Mutations in a minibinder against a bacterial RRM domain-containing protein

The target was a bacterial RRM domain-containing protein, with the sequence: MRRAARARLIAAAFDHGQIPTIACFNKASTSLGVDFDRLIAALQTFLDDYFVPVWGTPAKLVKVTTFRKGAWAMAFLDDADVANALGYHDLTPDGLPLSKVFVKSTRAVGQKVSVTACHELAEMLVDPAINLCATGPGSVFYAYETADAVEEVEFTIRGIPMSDFVYPAWFEGFRKPNSAQFDYARKVKRPFQILPGGYMSVFKNGRWTQVFGSATKARRFRREDRRGHRSTYRGKMPRMRPSRPAR

The starting binder, which served as the first baseline, was: MNVDFDKLTEPESNKILWNLYSQAQKEEDPAAKEMLKIIEEFISLLLNGTDISLSEQREFLRLSYKIVSGDDSEDDANLAELDEFVQMLASR

All structures and binding outcomes described here were computed, and none was tested by experiment.

1. S22R weakened predicted binding. In helix 1 of the binder, S22 had formed a hydrogen bond with the backbone of target G70, whereas the arginine found no lasting partner. The binder shifted, and its E10 and N14 lost contacts around target V126, P128 and L132. A long, charged side chain probably could not replace a short hydroxyl held close to the target's main chain.

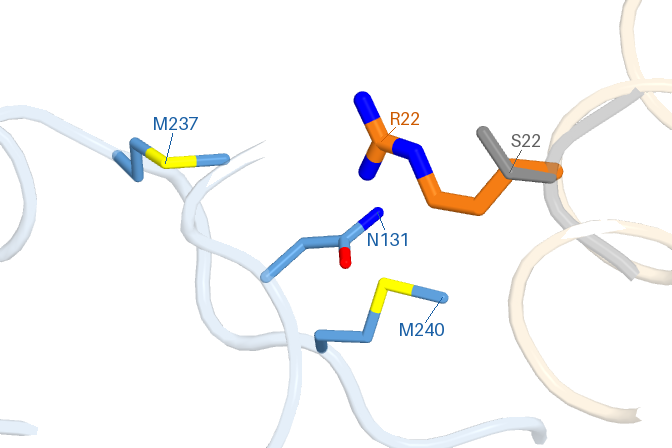
S22R near target N131, M237 and M240, with the old binder laid onto the new pose, the old side chain in gray, the new in orange and target residues in blue. Each close-up shows one of several predicted models, with close polar atoms joined by dashes; the text goes by what most predictions agree on, which may be fewer bonds.

2. F5Y + L46Y was strongly disfavored by the calculation. F5, in the binder's N-terminal loop, had rested against target F14, which the tyrosine only grazed. In helix 2, Y46 kept the leucine's contact with target N131, but neighboring binder L47 lost target L91. An added hydroxyl may have suited the greasy F14 surface poorly, although the two mutations could not be judged separately.

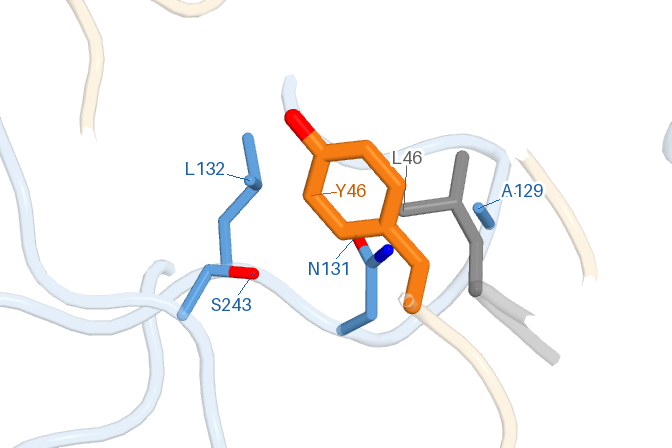
L46Y with target A129, N131, L132 and S243.

3. With V3I + D71S, predicted binding was stronger. Both positions lay in binder loops. I3 preserved the valine's contact with target F14 while offering slightly more hydrophobic surface, and S71 made a backbone hydrogen bond to target R6, which the aspartate had only brushed. Binder K15 gained a hydrogen bond to the backbone of target H16, while binder P11 lost target W55 and binder N14 lost its bond to target V126. Either mutation could have produced the gain, and the pair was carried forward as the new baseline.

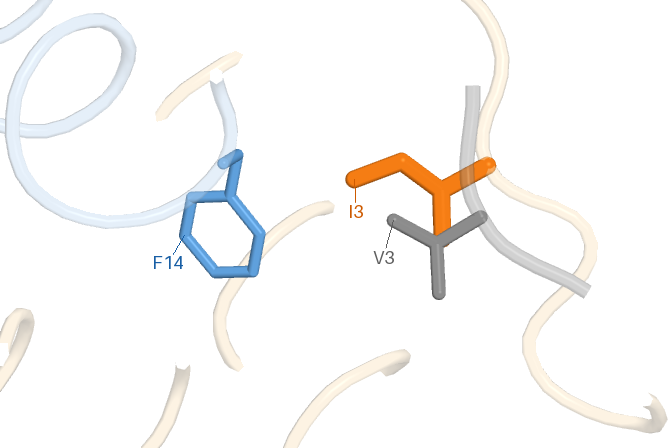
V3I beside target F14.

4. The calculation disfavored I52V + R92K. Binder loop residue I52 had marginal contact with target R239, and valine had no persistent contact at all; neither residue at the binder's C-terminal position 92 engaged the target. Binder N14 regained its bond to target V126, but binder K15 lost its bond to target H16. These small exchanges did not clearly explain the result.

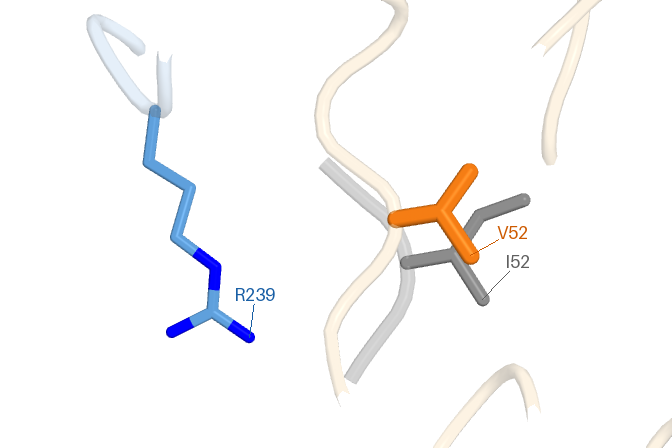
I52V beside target R239.

5. T50Q made predicted binding much weaker. The threonine, in the loop after binder helix 2, lay at the fringe of target R239, and glutamine was similarly peripheral to target S243. The contacts did not account for so large a loss.

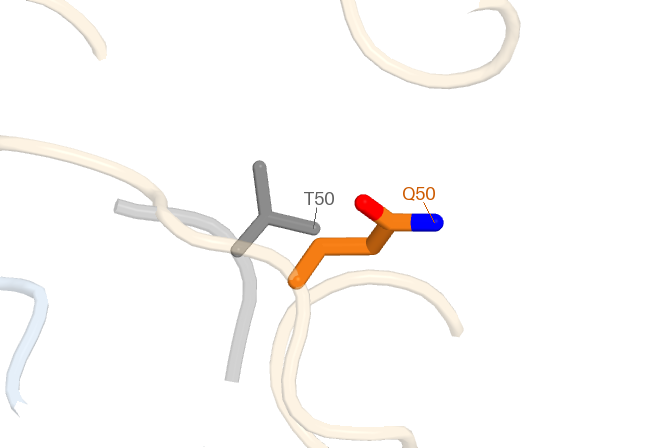
T50Q, with no target residue close enough to be drawn.

6. Predicted binding was weaker with E10S. In the baseline, this helix 1 glutamate lay against target L132 and formed salt bridges with target R239 and R241. Serine kept only the L132 contact, and binder K15 again lost its bond to target H16. New contacts from binder T9, P11 and L47 did not compensate, suggesting that a negative charge was useful beside these arginines.

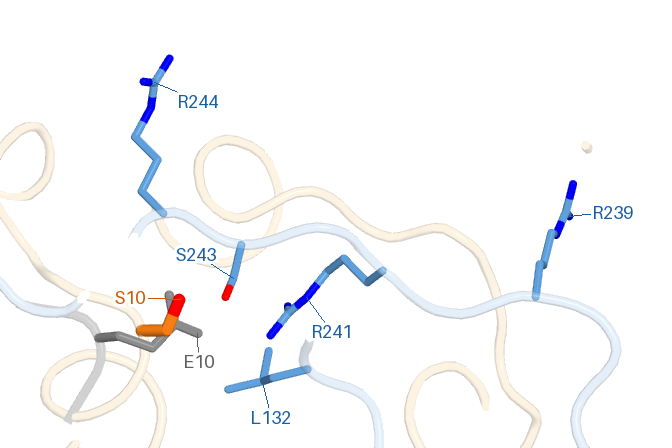
E10S with target L132, R239, R241, S243 and R244.

7. G70A was heavily disfavored in the calculation. Binder G70, in the loop between helices 3 and 4, had made a backbone hydrogen bond to target R6, and alanine did not sustain it. Helix 1 contacts also rearranged, with binder L20 and A24 gaining target L9 and binder I16 losing target A13. Glycine can adopt backbone angles that other residues resist, and the loop may have needed that freedom to reach R6.

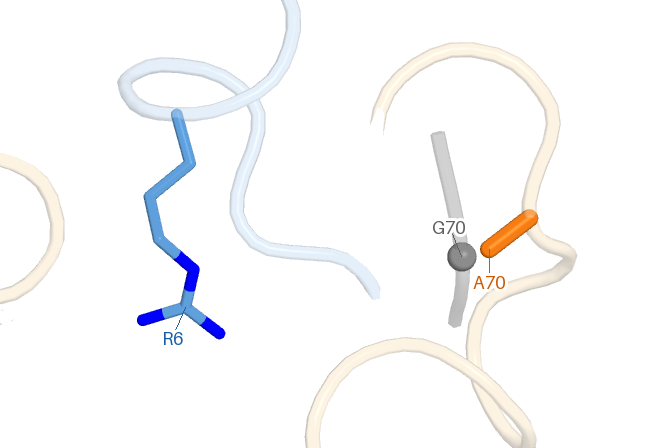
G70A beside target R6.

8. E27N + L47V gave weaker predicted binding. E27, in the loop after binder helix 1, had lain against target A5 and L9 and formed a salt bridge with target R8. The shorter, neutral asparagine made only a hydrogen bond to the backbone of A5. In helix 2, V47 kept the leucine's contact with target A129 and added target L91 and a backbone bond to target Y233. The lost salt bridge was a plausible cause, though it was not tested alone.

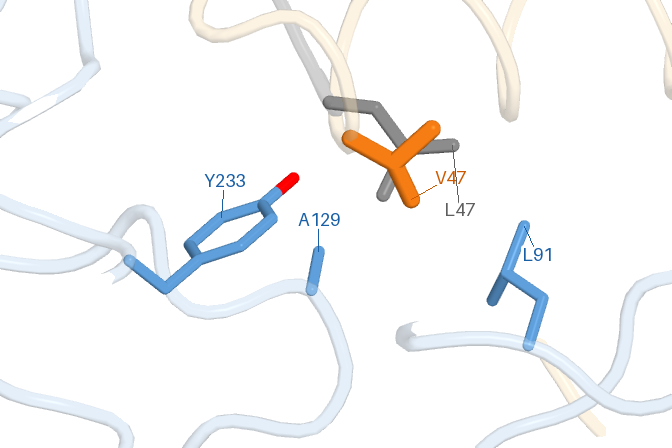
L47V with target L91, A129 and Y233.

9. For M1F + R58V, predicted binding was far weaker. At the binder's N-terminus, phenylalanine retained the methionine's contacts with target I10 and F14 and added target D15. Position 58, in binder helix 3, had no regular target partner as either arginine or valine. The contacts left the loss unexplained, although valine's low helix propensity may have contributed.

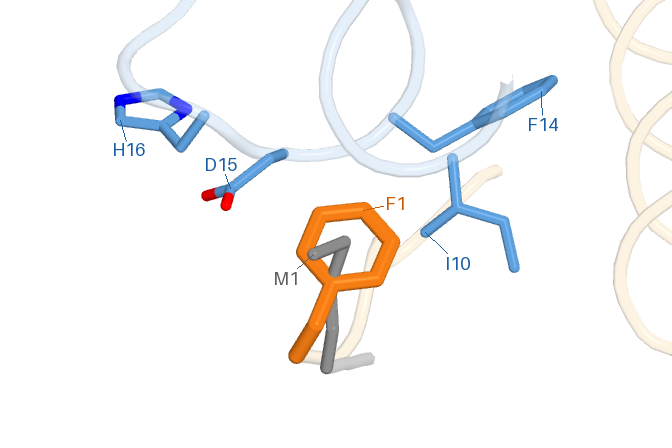
M1F with target I10, F14, D15 and H16.

10. Q57F sharply weakened predicted binding. The glutamine in binder helix 3 had only skimmed target R239, and phenylalanine established no stable contact. The binder moved: its P11 exchanged target T57 for W55, its K15 lost target H16, and its S22 lost target L96. The harm appeared to be indirect, arising through the altered placement.

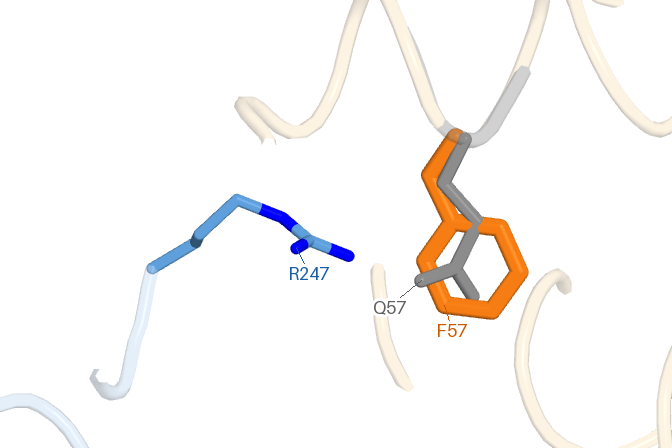
Q57F near target R247, with the old binder laid onto the new pose.

11. The calculation strongly disfavored A24R + Q57E. In binder helix 1, A24 had been in slight contact with target L9, whereas arginine bonded to the backbone of target D94. E57 turned the glutamine's glancing contact with target R239 into a salt bridge. However, the pose shifted, binder L20 left target F14 for I10, and binder S22 lost its bond to target G70. As with Q57F, displacement may have been costly, here outweighing attractive new polar contacts, but neither mutation could be singled out.

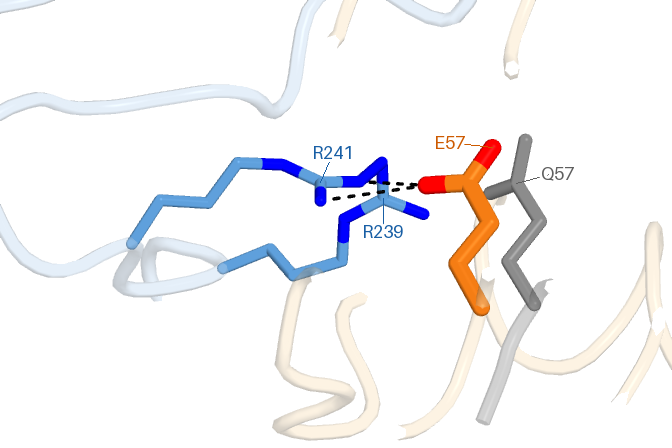
Q57E with target R239 and R241.

12. S64R was strongly disfavored, and the calculation could not place the binder reliably. The small serine in binder helix 3 had sat just within reach of target F14. A bulky, charged residue may have crowded this hydrophobic patch, but the uncertain structure allowed no firm explanation.

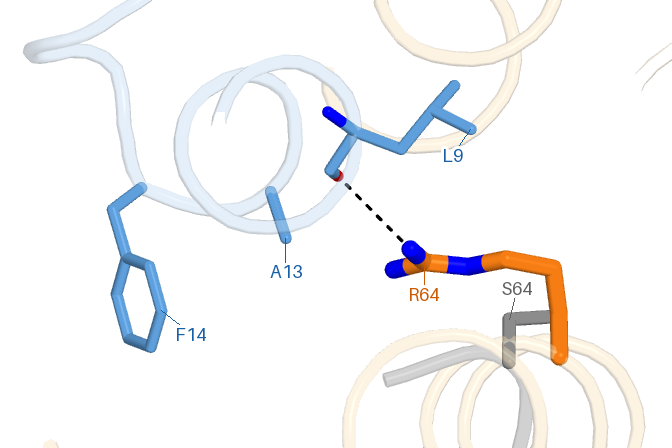
S64R with target L9, A13 and F14.

13. P11S + Y21F left predicted binding much weaker. Both positions were in binder helix 1. Proline had rested against target T57, while serine made only faint contact with target W55 and T57. F21 kept the tyrosine's contacts with target G95 and L96, and binder L46 lost a backbone bond to target N131. Reduced nonpolar contact at position 11 may have mattered, although removal of the Y21 hydroxyl could not be excluded.

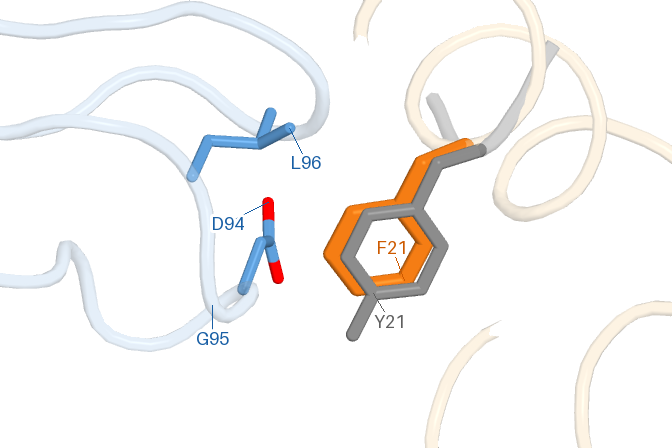
Y21F with target D94, G95 and L96.

14. Predicted binding became far weaker with L46S. In the baseline, this helix 2 leucine lay against target R239 and made a backbone hydrogen bond to target N131. Serine maintained neither, and binder K15 lost its bond to target H16. Taken with the earlier design containing L46Y, this was consistent with a preference for a medium-sized aliphatic side chain.

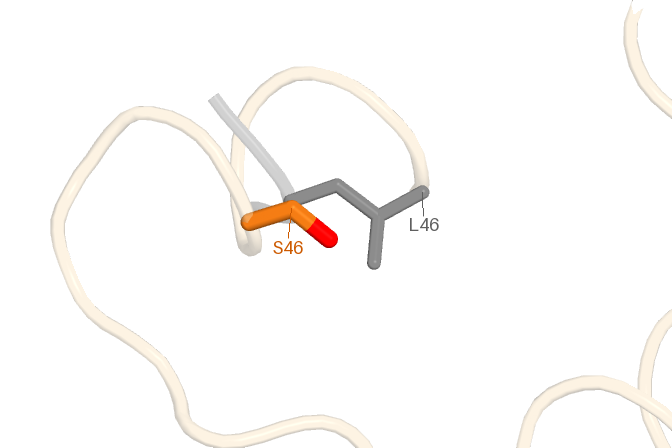
L46S, with the old binder laid onto the new pose and no target residue close enough to be drawn.

15. Q25M was strongly disfavored by the calculation. The glutamine in binder helix 1 had both touched target D94 and hydrogen-bonded to its backbone. Methionine contacted target D94 and L96 but could not donate that bond. Although binder N14 and I52 gained hydrogen bonds elsewhere, the result suggested that the amide suited this site better than a nonpolar side chain of similar length.

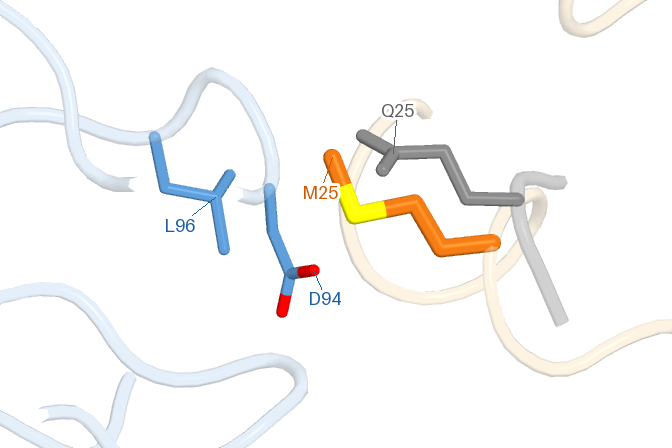
Q25M with target D94 and L96.

16. P11Y made predicted binding much stronger. Where the helix 1 proline had contacted target T57, tyrosine lay against target W55, V126 and Y144 and hydrogen-bonded to the backbone of V126. The pose shifted: binder N14 left target P128 and bonded to Y144, binder E10 moved from target L132 to E172, and binder K15 lost target H16. A large ring with a polar tip probably filled a site that proline and serine could not span. This mutation was retained.

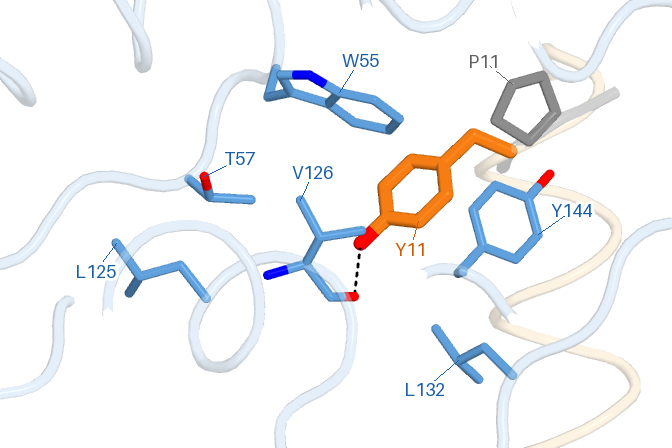
P11Y with target W55, T57, L125, V126, L132 and Y144, with the old binder laid onto the new pose.

The best design was therefore V3I + P11Y + D71S, with a confidently modelled interface and much stronger predicted binding than the starting binder. Its sequence was: MNIDFDKLTEYESNKILWNLYSQAQKEEDPAAKEMLKIIEEFISLLLNGTDISLSEQREFLRLSYKIVSGSDSEDDANLAELDEFVQMLASR

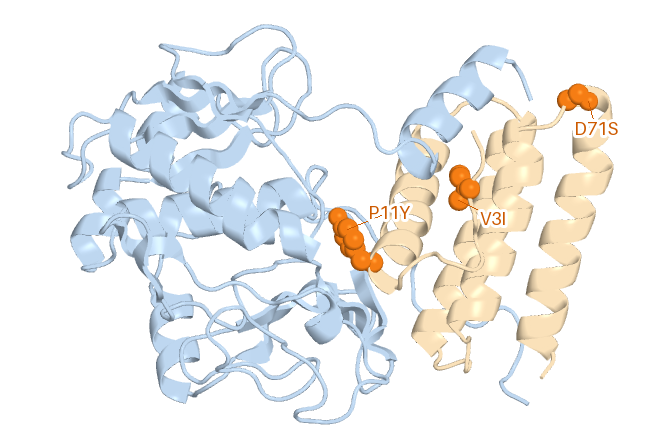
The final complex, with the target in pale blue, the binder in pale orange and side chains that differ from the start as orange spheres.

Overall, the predictions favored hydrophobic coverage of target L9, I10, A13 and F14, supplied by binder M1, I3, F5, I16, L20, Y65 and V68. Beside this patch, they favored acidic binder residues facing the target's arginines, with E27 at R8 and D72 and D75 at R6, and a glycine at binder position 70 whose backbone could also reach R6.

The clearest gain from a single mutation came from tyrosine at binder position 11, against target W55, V126 and Y144. In the resulting pose, binder W18 lay against target L132, C133, F141 and M237, binder N19 and S22 hydrogen-bonded to target N131, and the aliphatic binder residues I43, L46 and L47 covered target F141.

The calculations disfavored arginine in place of binder S22 or S64, alanine at 70, serine at 10 or 46, methionine at 25, glutamine at 50 and phenylalanine at 57. All of these were assessed before P11Y moved the binder, so the preferences may differ in the final pose.